# Designing a minibinder against 2-iminobutanoate/2-iminopropanoate deaminase

An arginine sits at the start of an exposed β-strand in 2-iminobutanoate/2-iminopropanoate deaminase from leotiomyceta, its long, charged side chain preceding a run of small and hydrophobic residues. This strand is the site for our 76-residue minibinder. All structures and effects on binding here are a prediction model's educated guesses, not measurements.

Target: MSSQGTFRRAAVVFTKKAPAPLPVFSQALKANNMVYVSGNVGIDPATGKLQEGVGAQTTQILNNLKAILEQAGSSLDKVIKVNVFVTDMGKFAEMNKAYLGVFEEPQPVRTCVQISVLPFEAEVEMECQALQ

Starting binder: MRRITPRELARELLEADNYTAEVEYLSYDEERDRSRYHARATVDGEDFEAELVFDGPIMDPEGALERLLERVREEQ

Predicted starting complex, target first:
Amino acid sequence: MSSQGTFRRAAVVFTKKAPAPLPVFSQALKANNMVYVSGNVGIDPATGKLQEGVGAQTTQILNNLKAILEQAGSSLDKVIKVNVFVTDMGKFAEMNKAYLGVFEEPQPVRTCVQISVLPFEAEVEMECQALQ
Amino acid sequence: MRRITPRELARELLEADNYTAEVEYLSYDEERDRSRYHARATVDGEDFEAELVFDGPIMDPEGALERLLERVREEQ
Repeated sequence: MSSQGTFRRAAVVFTKKAPAPLPVFSQALKANNMVYVSGNVGIDPATGKLQEGVGAQTTQILNNLKAILEQAGSSLDKVIKVNVFVTDMGKFAEMNKAYLGVFEEPQPVRTCVQISVLPFEAEVEMECQALQ
Repeated sequence: MRRITPRELARELLEADNYTAEVEYLSYDEERDRSRYHARATVDGEDFEAELVFDGPIMDPEGALERLLERVREEQ
């Protein structure tokens, strides 16, 4: 029996220019003309070190997302939504300062929420969805 | 494009710096309870293809690749 469906095809994306995923998730998947990128924290993939402070972590996250998107054949310019998770909303302005100027207009839509704990004691994590 | 075995593909992927691996569900054989997929991958600039076969009605192309990688990972 053959099957015809909208989920017959997907592409798994990997690059060492971003932190390696655990076996339980992919760095990104391409499906439905979209790129879905897993949450990233501000770890430098070359050193394995978490950057210091929410600003430097934000910059590193955006570089990690950029590398993954480019490996997928996409780019930061094709991002349509960003989800941001912070451990301290009191640092919202510091995060935004590092975030500003990274995306071209129109800006992606965005959600930012505070949560209790992030992996590796990170102060910020981001995931995104982009066009292919 | 090089046609290789699923095991060879998994080893290429596990050792790679960069890859994009597209997996397409082809069919499910009810009599044998097997699902078939076609995989195409660019792995560090080299193109490969393979046919993947799994027991059961697995209609999950993104999960099929991970099952293959996990299977090979466990053998090592």

The binder's first strand runs antiparallel to the target's. Binder D17, Y19, A21, V23 and Y25 form backbone hydrogen bonds with target K16, F14, V12, A10 and R8, respectively. The arginine, target R9, makes salt bridges with binder E22 and E24, and the binder's second helix rests alongside.

Every substitution is in the binder. Each mutant is built from the running best, initially the starting design, and compared with it.

## T20V and Y37F

Together, T20V and Y37F are predicted to stabilize the complex greatly. Binder T20 hydrogen-bonded to target Q71, including its backbone; valine gives up those bonds and rests against Q71 instead. Valine is similar in shape, suits strands and has no hydroxyl to strip of water, which may explain the gain. Position 37 has no lasting target contact either way, but could contribute through the fold. This mutant becomes the running best.

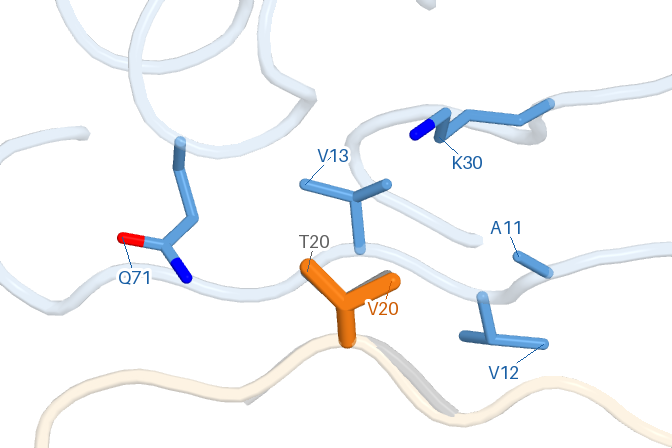
T20V near target V12, K30 and Q71, with the old side chain gray, the new one orange and target residues blue. In every panel, a dashed line is a polar contact in that particular model; the description keeps to bonds found in a majority of the models.

## D17L, N18L and R73L

The combination D17L, N18L and R73L is expected to reduce affinity sharply, and the model cannot place the binder reliably. Leucine can reproduce neither binder D17's salt bridge to target K16 nor binder N18's hydrogen bond to target T15, so this end of the strand plausibly needs polar groups. Binder R73 had no lasting target contact.

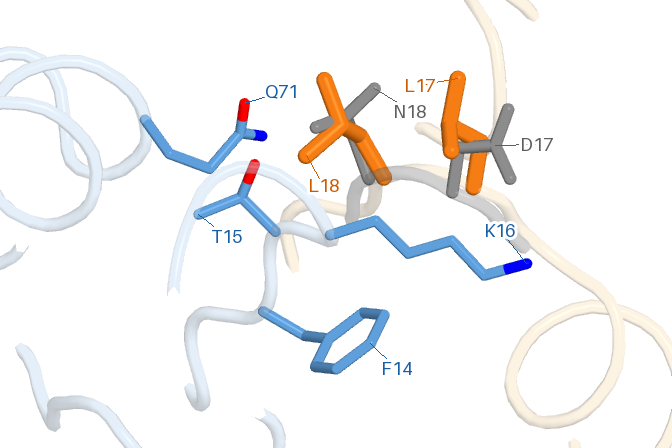
D17L and N18L, overlaid on the earlier design's pose, near target T15 and K16.

## D17L, A21I and Y25F

With D17L, A21I and Y25F, predicted affinity falls. All three positions keep their backbone hydrogen bonds, and binder F25 still lies against target R8, adding a hydrogen bond. However, binder L17 loses the salt bridge and packing with target K16, and binder Y19 leaves target V12. Those side-chain losses are the likely cost.

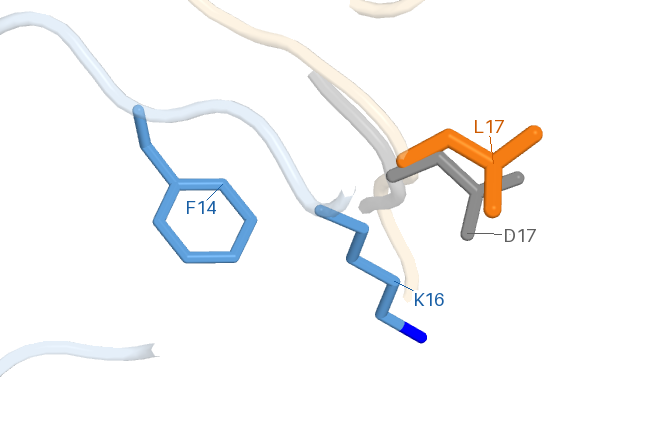
D17L beside target F14 and K16.

## Y19V, V20W and E24H

Introducing Y19V, V20W and E24H is predicted to destabilize the complex severely, leaving no dependable binding geometry. Valine offers less surface than binder Y19 spread over target V12 and F14. Tryptophan may crowd the space by target Q71, and histidine lacks the negative charge that attracted target R9.

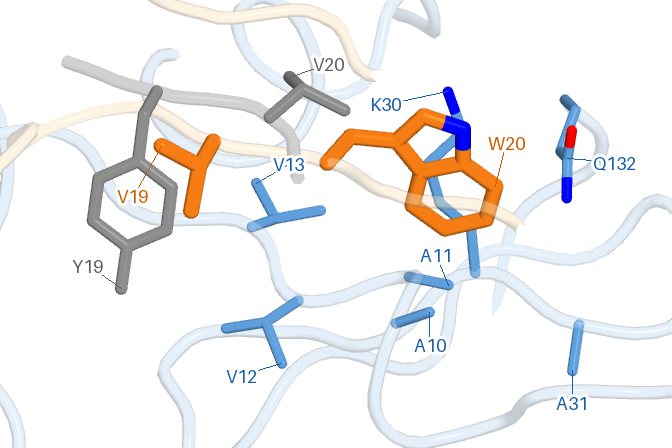
V20W and Y19V near target V12, V13 and K30.

## N18L, E22K and E24A

A large drop in affinity is expected from N18L, E22K and E24A. The binder's placement becomes uncertain, but the chemistry suggests a cause: both acidic partners of target R9 disappear, one replaced by a positive charge. The side chain that hydrogen-bonded to target T15 goes too.

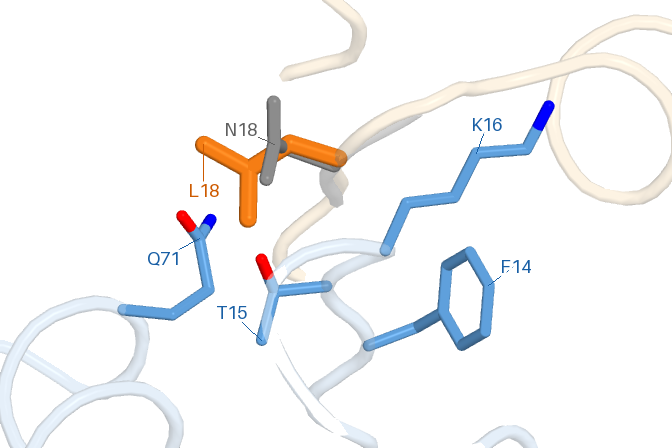
N18L, overlaid on the earlier design's pose, near target T15 and Q71.

## E22Q, E24Q and P61W

The mutant with E22Q, E24Q and P61W is expected to have much lower affinity. Glutamine keeps glutamate's size without its charge, so both salt bridges to target R9 vanish. Binder W61 loses proline's contact with target F7. The backbone bond to target A10 and packing on target V12 and Q71 also go, suggesting a wider disturbance.

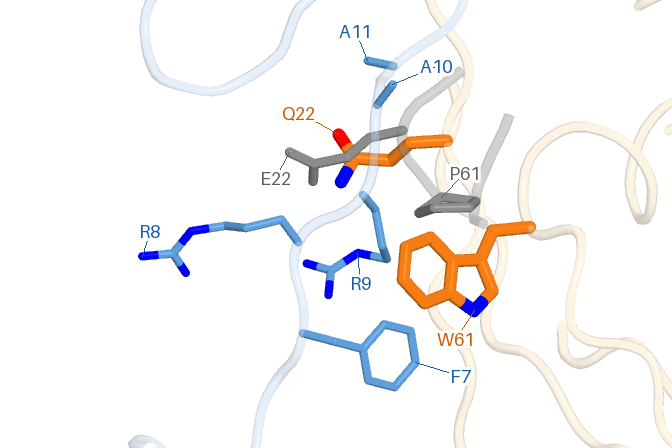
P61W and E22Q along target F7 to A11.

## P6A, E22D and Y25F

P6A, E22D and Y25F together are predicted to enhance affinity. Binder D22 keeps the salt bridge to target R9 and adds contact with target A11, perhaps because the shorter acid fits more snugly. Binder F25 retains tyrosine's contacts with target R8, while position 6 stays off the interface.

The gain comes even though binder E24 loses its salt bridge and binder R40 approaches the like-charged target R9, so one well-placed acid may suffice. All three substitutions carry forward.

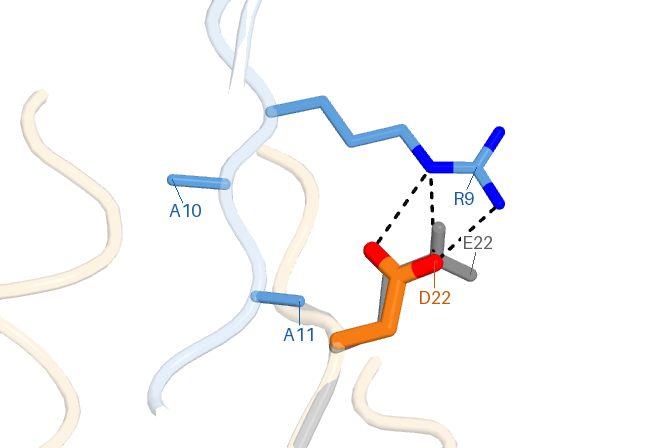
E22D beside target R9, A10 and A11.

## D22H and L26G

Pairing D22H with L26G is predicted to destabilize the complex strongly. Binder H22 still touches target A11 but loses target R9, and removing the last salt bridge there probably outweighs relief from binder R40's repulsion. Position 26 has no lasting target contact, though glycine could loosen the strand.

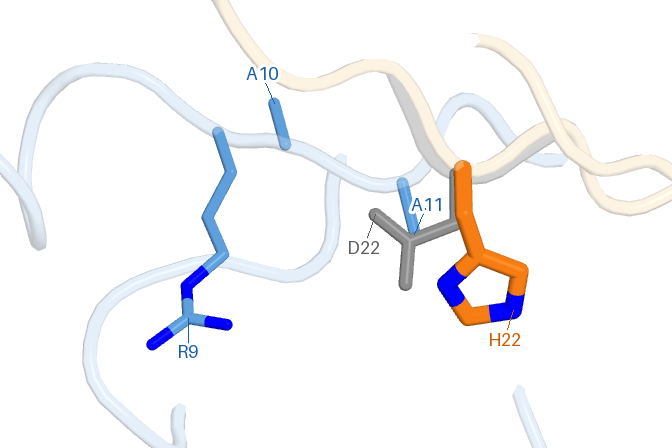
D22H beside target R9 and A11.

## R7E, A10G and V23L

Affinity is expected to rise with R7E, A10G and V23L. The first two lie in the binder's first helix, without lasting target contacts. Binder L23 keeps valine's backbone bond to target A10. Elsewhere, binder E62 gains a hydrogen bond to the backbone of target S26, while binder D22 loses packing on target R9 but stays salt-bridged. Subtle repacking may be responsible, though the contacts single out no substitution. This is the new running best.

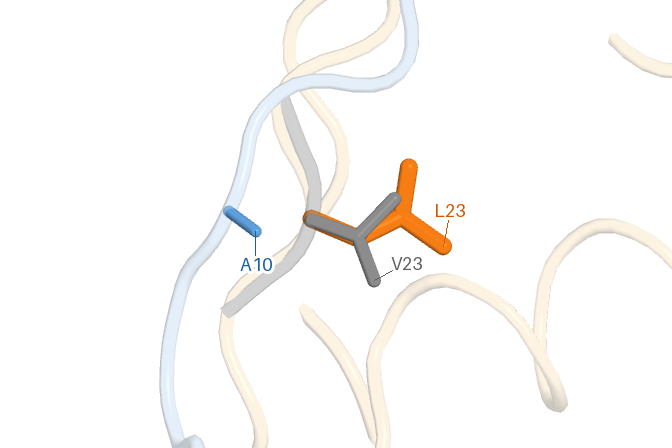
V23L opposite target A10.

## V20Q, D60A and E66V

Combining V20Q, D60A and E66V is expected to reduce affinity substantially. Binder Q20 leaves target Q71 for target A11 and K30, hydrogen-bonding to the lysine, while binder D22 loses target A11. Positions 60 and 66 only grazed target F7 and P23. The new hydrogen bond seems a poor trade for valine's compact fit.

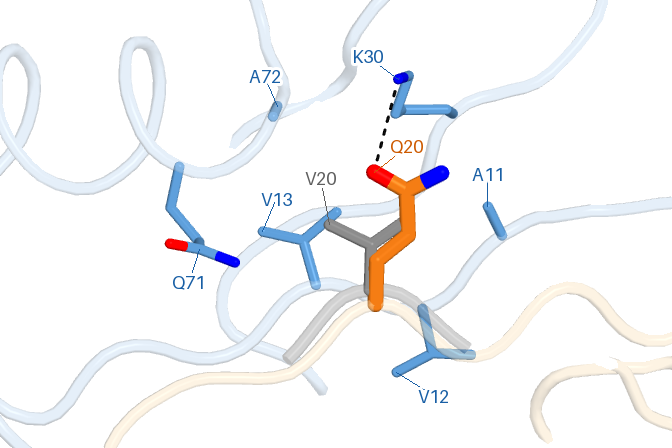
V20Q among target A11, K30 and Q71.

## E24V, F25G and P61F

Predicted stability of the complex drops steeply with E24V, F25G and P61F. Binder G25 loses both the backbone bond and the packing with target R8. Binder V24 only skims target R9, and F61 merely brushes the stretch where proline nestled. Binder L23 trades its bond with target A10 for one with R9 and, like binder L26, meets target F7, suggesting that the strand has slipped.

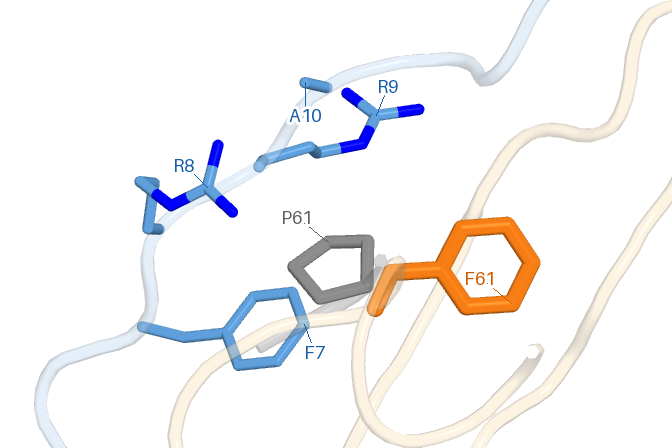
P61F against target F7 to A10.

## D17E, A21G and E24K

D17E, A21G and E24K are predicted to destabilize the complex greatly, and no reliable arrangement emerges. Glutamate keeps the charge that paired with target K16, so the other changes look more suspect. Glycine may weaken the strand opposite target V12, and lysine brings a positive charge beside target R9.

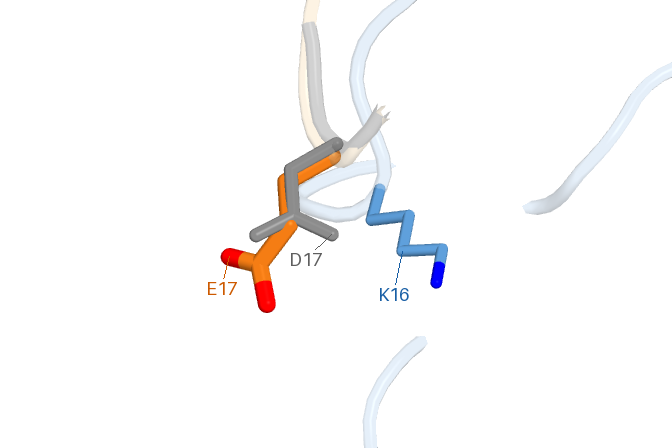
D17E beside target K16.

## Y19L, A21R and F25W

The set Y19L, A21R and F25W is expected to reduce affinity markedly, with the binder's position unresolved. Leucine removes the ring that covered target V12 and F14, and arginine puts a long, charged chain opposite the nonpolar V12. Tryptophan may also be too large beside target R8.

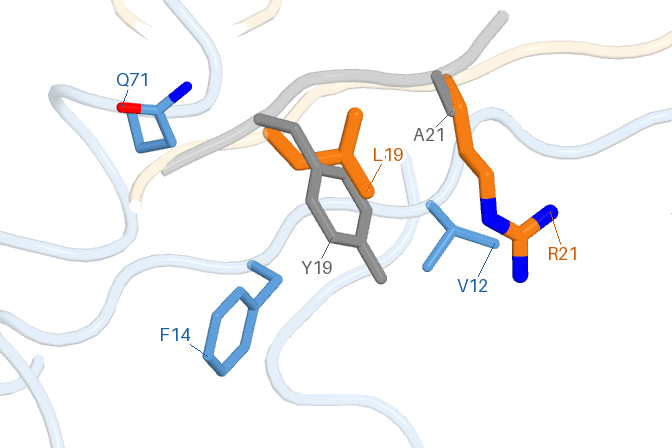
Y19L and A21R near target V12, F14 and Q71.

## A21T, L23A and E62D

For A21T, L23A and E62D, the prediction is a far less stable complex with no trustworthy geometry. Binder positions 21 and 23 bonded to target V12 and A10 through the backbone, so their side chains may act indirectly, by shaping the strand's support. Aspartate may be too short to keep binder E62's hydrogen bonds to target S26.

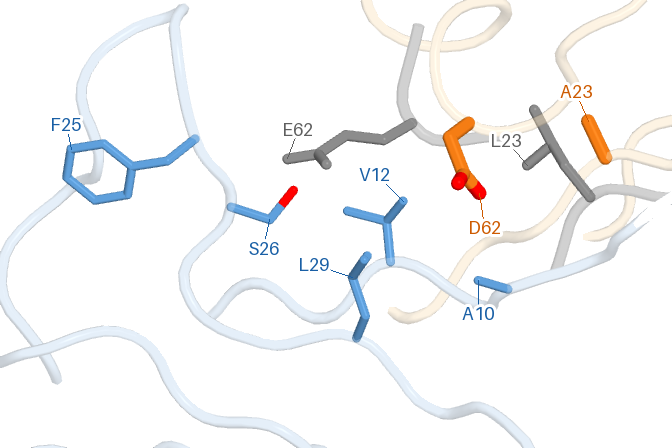
E62D and L23A near target A10, S26 and L29.

## A21V, L23E and E24D

Much lower affinity is expected with A21V, L23E and E24D. Binder V21 stays paired with target V12, but E23 loses the bond to target A10, and D24 hardly reaches target R9. Binder F25 lets go of target R8, and binder E62 loses the S26 backbone bond. A charge replacing leucine may peel this end of the strand away.

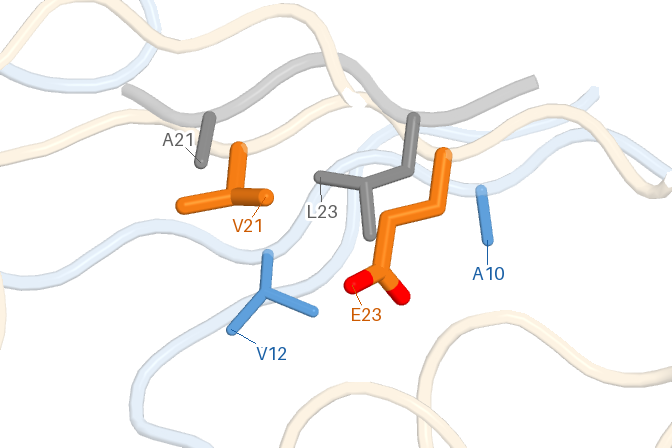
A21V and L23E opposite target V12 and A10.

## V20A, D22E and L23Y

V20A, D22E and L23Y bring a large predicted loss of affinity, and the model finds no convincing docking. Glutamate at binder position 22 reached target R9 in earlier designs, so suspicion falls more on alanine's smaller surface for target Q71 and tyrosine's bulk opposite target A10.

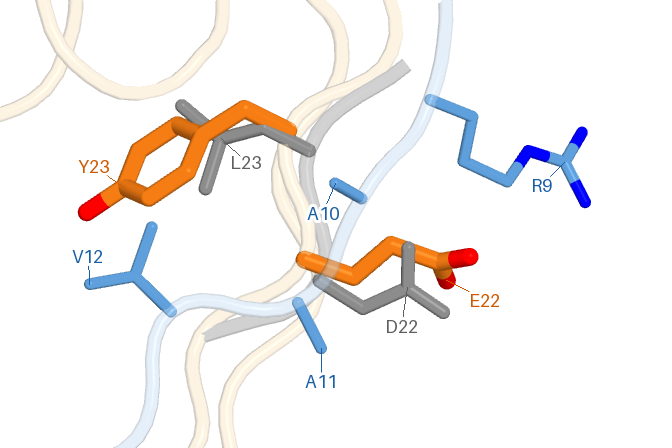
D22E and L23Y along target R9 to V12.

## N18D, L23M and L65E

The complex is predicted to be strongly destabilized by N18D, L23M and L65E. Binder D18 preserves asparagine's contacts with target T15 and Q71. Binder M23, however, loses the backbone bond to target A10, and binder D22 leaves target A11. Binder E65 still touches target V12, but setting a charge against that nonpolar side chain is probably costly.

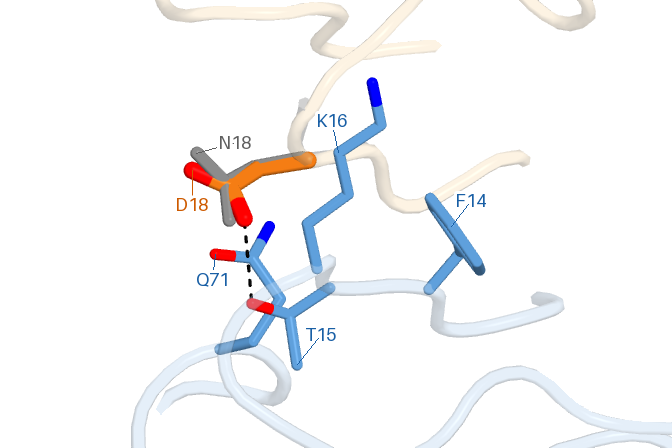
N18D near target T15 and Q71.

## N18Q and Y19I

N18Q with Y19I is expected to cut affinity heavily, leaving the binding mode in doubt. The longer glutamine may misplace the amide that bonded to target T15. Isoleucine is hydrophobic, but probably cannot span target V12 and F14 as tyrosine did.

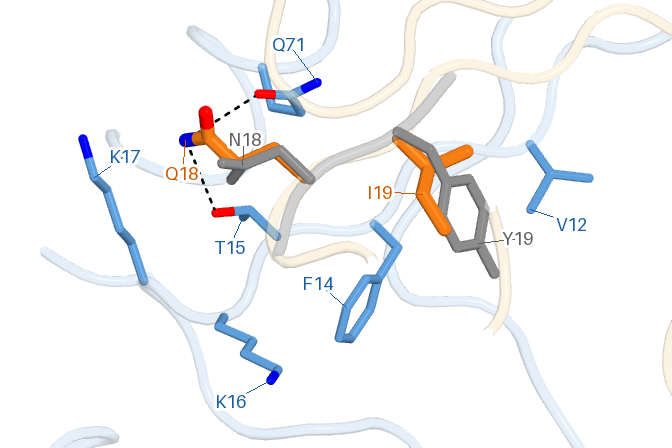
N18Q and Y19I near target V12, F14 and T15.

## A21Q, F25L and P61F

A21Q, F25L and P61F are predicted to destabilize the complex severely, and the binder again has no reliable placement. Glutamine adds polar bulk opposite target V12, and leucine removes the flat ring from target R8. Phenylalanine may not fit where binder P61 lay against target F7 to A10.

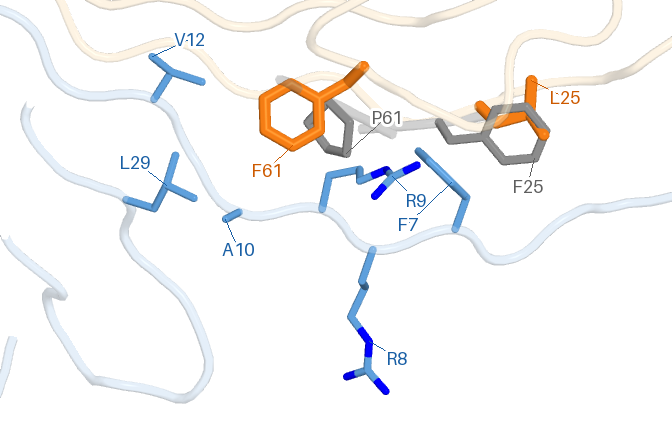
P61F and F25L near target F7, R8 and R9.

## What this target wants from a binder

The overall best design carries P6A, R7E, A10G, T20V, E22D, V23L, Y25F and Y37F. It is expected to have much higher affinity than the start, and its interface is modelled with confidence.

Final binder: MRRITAEELGRELLEADNYVADLEFLSYDEERDRSRFHARATVDGEDFEAELVFDGPIMDPEGALERLLERVREEQ

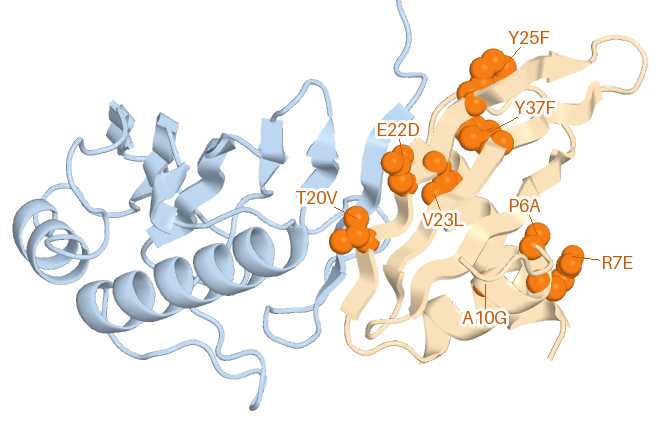
The final complex, with the target pale blue, the binder pale orange and side chains that differ from the start as orange spheres.

Because substitutions came in groups, preferences at single positions are inferences. Above all, the predictions favor unbroken backbone pairing from binder positions 17, 19, 21, 23 and 25 to the target stretch from K16 back to R8.

Along that binder strand, they favor acids at 17 and 22 for target K16 and R9, and a short hydrogen-bonding side chain at 18 for target T15. Aromatic rings suit 19, over target V12 and F14, and 25, against target R8. The preferred design has valine at 20 against target Q71, alanine at 21, leucine at 23 and glutamate at 24. In the binder's second helix, the predictions favor compact P61 against target F7 to A10, E62 reaching target S26 and hydrophobic L65 on target V12.

They disfavor removing the acids or adding lysine near target R9, putting glycine in the pairing strand, replacing the tyrosine at 19 with an aliphatic residue, adding bulk at 20, 21 or 61, and placing a charge at 23 or 65.